# Mutations in a minibinder against a DUF4440 domain-containing protein

Target, a DUF4440 domain-containing protein: MNNSVEEVREVLERYIKGTYTADIPMLESVFHIEARMTGYLGDQLLIGTPAPFIEDMGSQASMKEQGIPYQAEVRDVEVNGSVAKATVHETGFRGSAELVDHFHLLCENGEWKIISKTFTTIG

Starting binder: NPEEAAIRKLLANIGEDIEYVEGLMKWAKERGAPEAEQESLRSELRAKKAKRARYEELLREAQ

Predicted starting complex, target first:
């Protein structure tokens, strides 16, 4: 229903804000315990859990603190019952990178969580 | 046995996380990332390798 679309969008907005501000609790809150992150940064194939991503974001001054012009947009949200997918387009990640993230989400015990992020640098 | 299987899952997951961080390091170098970022990634990698060594010890003890 439309309320579920708003809930999924809010999870992805928390992902974006947590990434920009290096808010570790916020980032941890959006991922399912079994979540996987798989994709490409340049030519590098990365496969893992959210943990190394979250640790990297929190390891130094946030992009917000550094004044990096990071922006991201949630697109193409589709909800079917207790599963969902969506796309996030990011620009200015780490200053210059542009990414597309394809997310899948689950609703479990009334909470929407990211179960899969598949991503690539573009451009 | 169930304990051994659980430890083997931890080893698989940490192995993938190590490769993920190594990828982050290569990408950081490719883009000329600040040295502070590169140092932070090296520290993260050392911590994960230490954790893997600890899981390897636990597996040996469970066998």
């Amino acid at each position: 229903m439309n309320n579920s679309v708003e809930e999924v969008r809010e999870v992805l907005e928390r992902y974006i804000k947590g990434t920009y501000t290096a808010d570790i609790p916020m980032l941890e809150s959006v991922f399912h315990i079994e979540a996987r992150m798989t994709g490409y940064l340049g030519d590098q194939l990365l496969i893992g859990t959210p943990a190394p991503f979250i640790e990297d974001m929190g390891s130094q001054a946030s992009m917000k603190e550094q004044g990096i012009p990071y922006q991201a947009e949630v697109r193409d949200v589709e909800v079917n019952g207790s599963v969902a997918k969506a796309t996030v387009h990011e620009t200015g990640f780490r200053g210059s990178a542009e990414l597309v993230d394809h997310f899948h989400l689950l609703c479990e015990n009334g909470e929407w969580k990211i179960i899969s992020k598949t991503f690539t640098t573009i451009g | 046995n169930p304990e051994e299987a659980a430890i083997r899952k931890l080893l698989a997951n940490i192995g993938e996380d190590i490769e993920y961080v190594e990828g982050l390091m290569k990408w950081a170098k490719e883009r000329g990332a600040p040295e502070a970022e590169q140092e932070s990634l090296r520290s993260e990698l050392r911590a994960k390798k230490a954790k893997r060594a600890r899981y390897e010890e636990l597996l040996r003890e469970a066998q």

All structures and outcomes below were predicted by computation, and none was measured in an experiment.

## 1. E30Q+R31Q

Carrying E30Q+R31Q, the binder was predicted to bind worse than the starting design, which remained the incumbent. In binder helix 1, E30 had hydrogen-bonded to target Q44, and R31 had rested against target R94 despite their like charges. The variant could not be placed reliably on the target, leaving the cause unresolved.

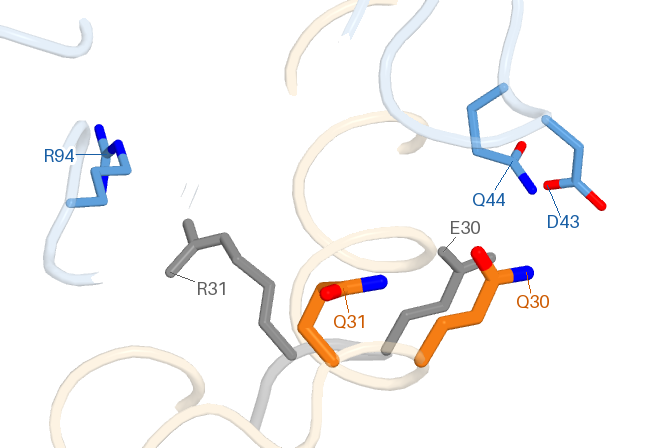
E30Q+R31Q beside target D43, Q44 and R94, with old side chains gray, new ones orange and target residues blue. Only one of the repeated predictions is pictured each time, with dashes for its possible hydrogen bonds; the text goes by what most predictions agree on, which may be fewer bonds.

## 2. R31Y+S40H

Introduced into the binder, R31Y+S40H lowered the predicted affinity. Bulky rings replaced binder R31, beside target R94, and helix 2 residue S40, which had hydrogen-bonded to target S59. Crowding was possible, but no dependable complex emerged to show it.

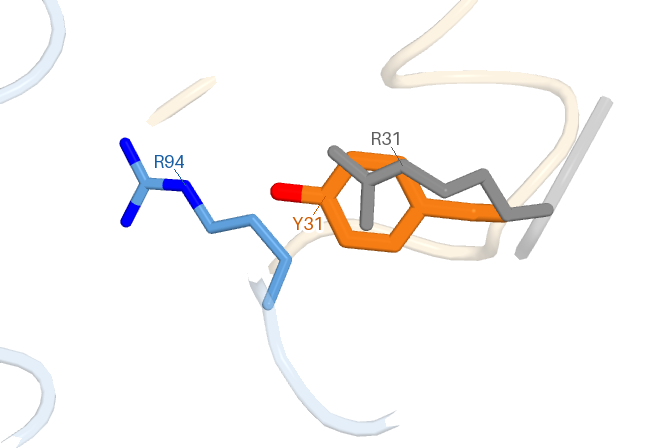
R31Y beside target R94.

## 3. E16Y+Y20V

According to the model, E16Y+Y20V likely had little effect on binding, and the incumbent stayed. In helix 1, position 16 traded a salt bridge with target R36 for packing against I47. Binder Y20 had touched target M37, L46, I47, P52 and F119, whereas valine reached only L46 and P52. New links from binder K9 to target E34 and binder N13 to target R36 may have offset the losses.

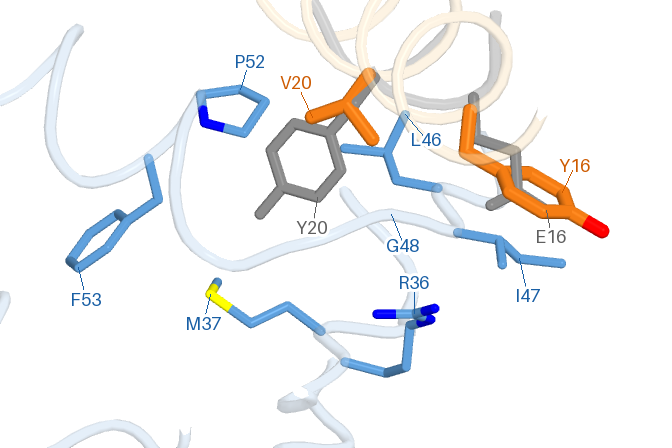
E16Y+Y20V near target R36, M37, L46, I47 and P52.

## 4. L24K

With L24K, the binder was predicted to bind far worse than the incumbent. This helix 1 leucine had lain against target L46 and D56. No reliable binding mode was found with lysine, plausibly because burying a charge beside L46 cost more than D56 could repay.

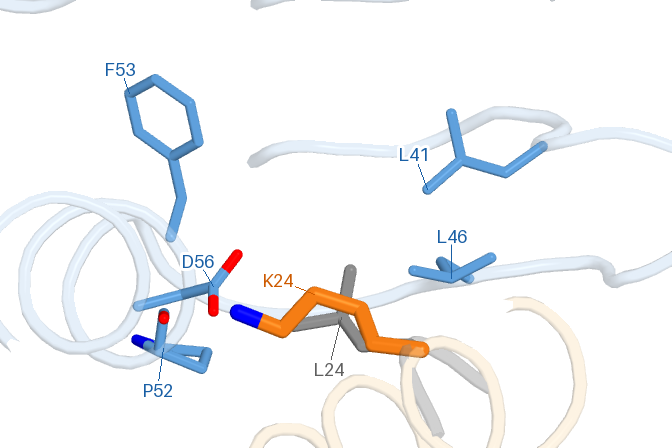
L24K, overlaid on the earlier pose, near target L41, L46, F53 and D56.

## 5. E44W

E44W left the computed affinity about the same and was not kept. In helix 2, tryptophan replaced a negative charge near target E55 and D56, packed against both and P52, and hydrogen-bonded to E55. Losses elsewhere, including the bond from binder S40 to target S59, may have cancelled these gains.

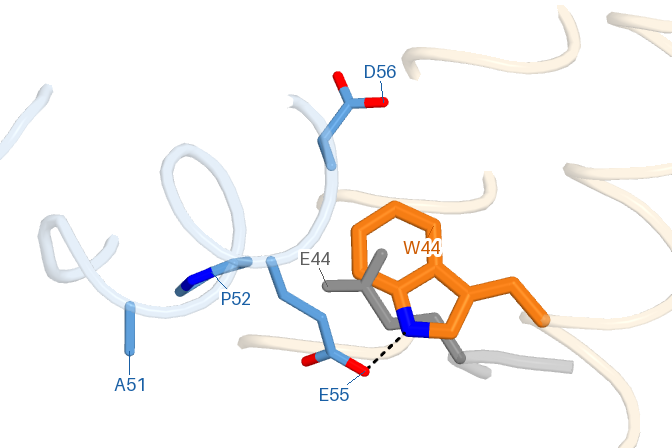
E44W beside target P52, E55 and D56.

## 6. K26A+L41Q

The model indicated that K26A+L41Q likely enhanced binding, and this variant became the incumbent. In helix 1, alanine preserved the lysine's contact with target Q44. In helix 2, glutamine hydrogen-bonded to target D56, which leucine had merely touched. A polar partner probably suited that carboxylate better, although neither mutation was tested alone.

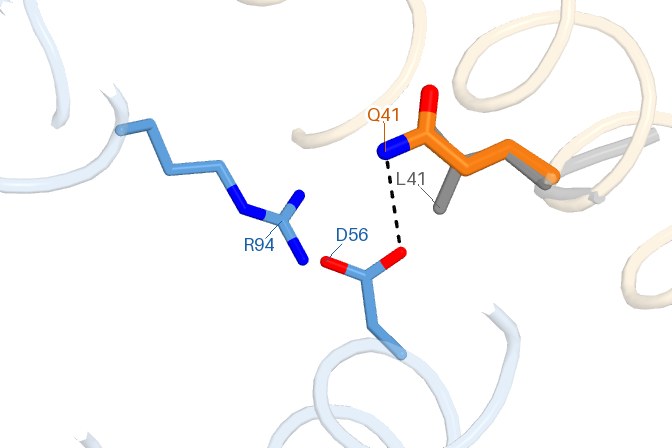
L41Q beside target D56 and R94.

## 7. S40G

Carrying S40G, the binder was predicted to bind better than the incumbent and replaced it. Serine had hydrogen-bonded to target S59, which glycine only grazed. The contacts did not explain the gain.

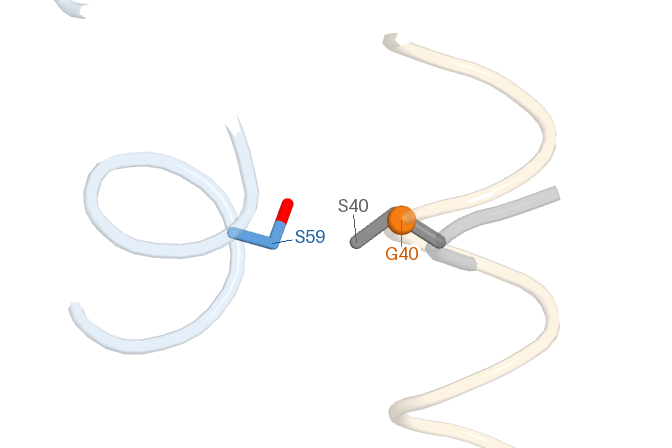
S40G beside target S59.

## 8. K48S

Introduced into helix 2, K48S improved the predicted affinity and was carried forward. The salt bridge with target E55 disappeared, but target T49 gained packing from binder N13 and hydrogen bonds, including to its backbone, from binder D17. The shorter side chain may have let helix 1 settle more favorably.

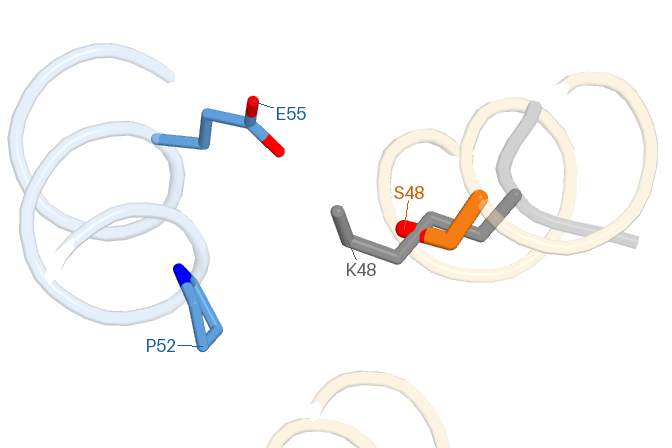
K48S beside target P52 and E55.

## 9. K9M+E37D

According to the model, K9M+E37D likely diminished binding greatly. Binder K9, in helix 1, had formed a salt bridge with target E34, while binder E37, in helix 2, had paired with target R94 and touched Q60. Methionine lacks charge and aspartate has less reach, so both bridges may have suffered, but the variant's placement was too uncertain to tell.

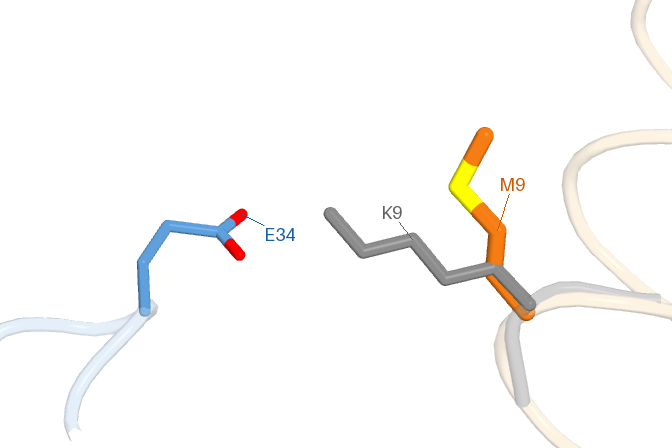
K9M, overlaid on the earlier pose, beside target E34.

## 10. E44I+K51T

With E44I+K51T in helix 2, the binder was predicted to bind far worse than the incumbent. Binder E44 had contacted target P52 and E55 and hydrogen-bonded to the D56 backbone, whereas binder K51 had only brushed E55. No trustworthy complex resulted. Isoleucine's side chain cannot hydrogen-bond, and both replacements are β-branched, which may have weakened the helix.

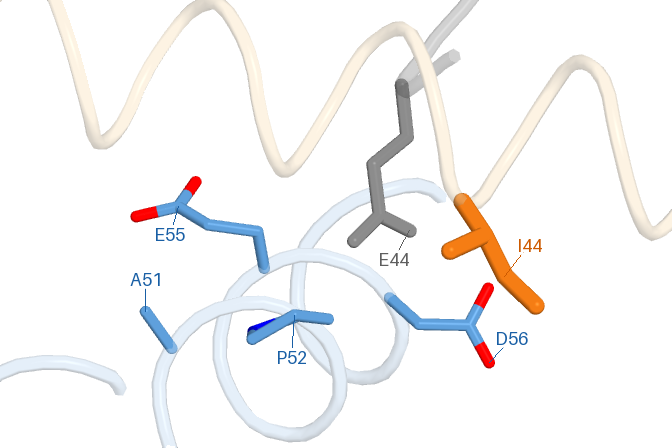
E44I beside target P52, E55 and D56.

## 11. E16K

E16K roughly conserved the predicted affinity and was not adopted. Reversing the charge removed the salt bridge with target R36 and left only marginal contact with I47. Binder N13 again hydrogen-bonded to R36, perhaps compensating.

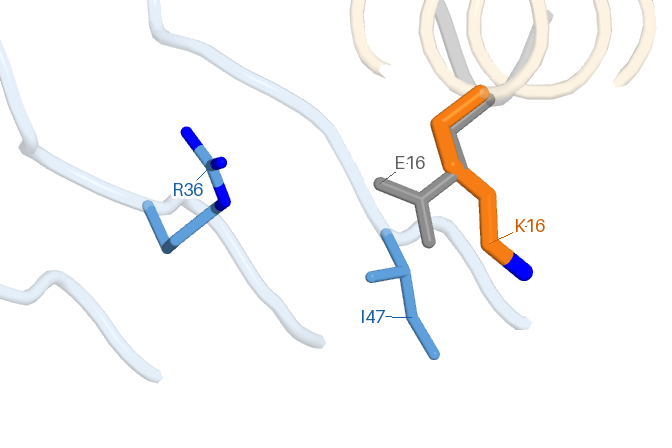
E16K beside target R36 and I47.

## 12. K9V

The model indicated that K9V likely weakened binding sharply. Valine lost the salt bridge with target E34 and found no stable contact in its place. This single mutation suggested that the charge pair mattered, consistent with K9M+E37D.

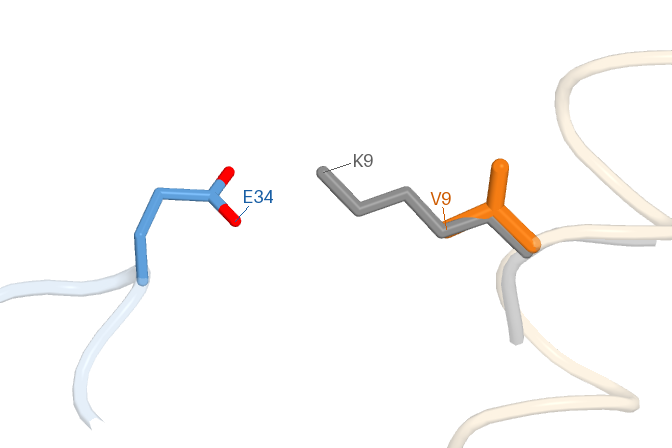
K9V beside target E34.

## 13. W27R

Carrying W27R, the binder was expected to bind far worse than the incumbent. The helix 1 tryptophan had nestled against target L41, F93, A97 and T121. The variant had no well-defined placement, probably because a flexible, charged side chain could not replace a broad ring on this largely nonpolar patch.

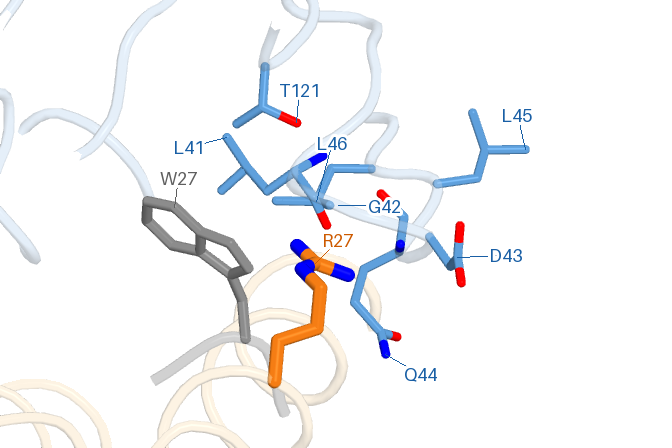
W27R, overlaid on the earlier pose, near target L41, Q44, L46 and T121.

## 14. E16G+E30R

Introduced together, E16G+E30R left the computed affinity about level, and the incumbent stayed. Glycine gave up the bridge to target R36, which binder N13 once more engaged. At position 30, faint contact with target Q44 gave way to a salt bridge with D43, while binder W27 lost touch with target T121. The gains and losses apparently balanced.

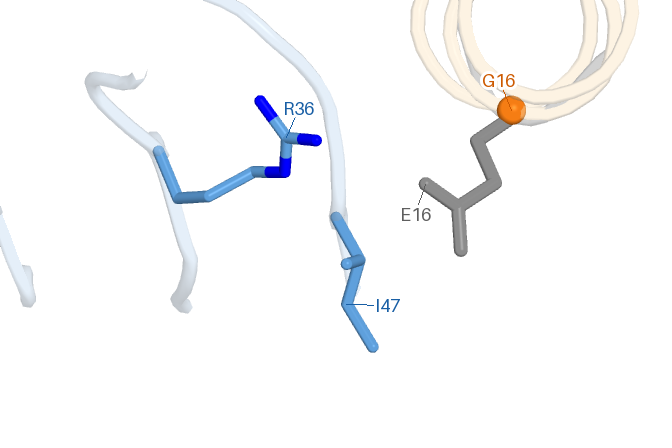
E16G beside target R36 and I47.

## 15. E16W+Y20E

According to the model, E16W+Y20E likely diminished binding severely. Binder W16 leaned on target I47 instead of pairing with R36, this time without a new bond from binder N13. Binder E20 retained target L46 and P52 and hydrogen-bonded to the T49 backbone, but lost M37, I47 and F119. Since valine had been tolerated here alongside E16Y, charge on this nonpolar surface was the likelier cause, though it was not isolated.

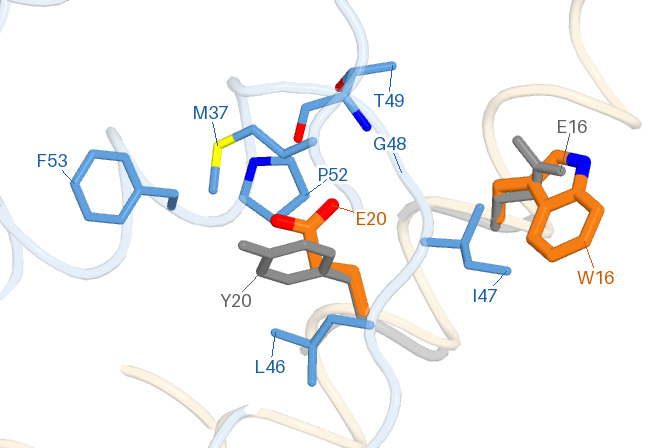
E16W+Y20E near target M37, L46, I47, T49 and P52.

## 16. D17R+E44F

With D17R+E44F, the binder was predicted to bind worse than the incumbent. Position 17, in helix 1, exchanged its hydrogen bonds to target T49 for a salt bridge with E55. Binder F44 lay against target E55, D56 and S59 but lacked the bond to the D56 backbone. Binder N13 and Y20 also lost target T49 and M37, respectively. Because an aromatic residue had earlier been tolerated at position 44, disruption around T49 seemed the more probable cause.

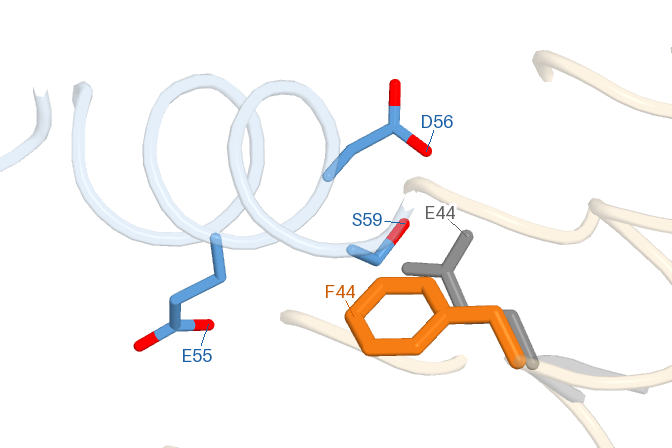
E44F, with the old binder overlaid on the new pose, beside target E55, D56 and S59.

## Final design and target preferences

The best design carried K26A+S40G+L41Q+K48S and was predicted to bind far better than the start, with a confidently modelled interface.

Final binder: NPEEAAIRKLLANIGEDIEYVEGLMAWAKERGAPEAEQEGQRSELRASKAKRARYEELLREAQ

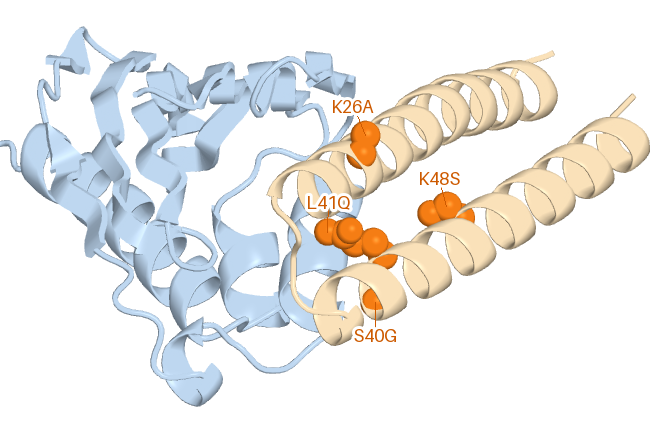
The final complex, with the target pale blue, the binder pale orange and side chains differing from the start as orange spheres.

The predictions favored a hydrophobic face on binder helix 1, with W27 against target L41 and F93, L24 against target L46, and an uncharged residue such as Y20 over target L46 and P52. Around it, they favored a positive residue at position 9 for target E34 and, less certainly, hydrogen bonding from position 17 to target T49 and glutamate at 37 for target R94. Position 16 tolerated varied side chains when binder N13 engaged target R36.

On helix 2, the predictions favored small residues at 40 and 48, and a neutral polar residue at 41 facing target D56, the last tested only with K26A. They disfavored introducing charge on the hydrophobic face, removing it from position 9 and, tentatively, placing β-branched residues at 44 and 51. An added salt bridge or larger side chain did not guarantee better predicted binding.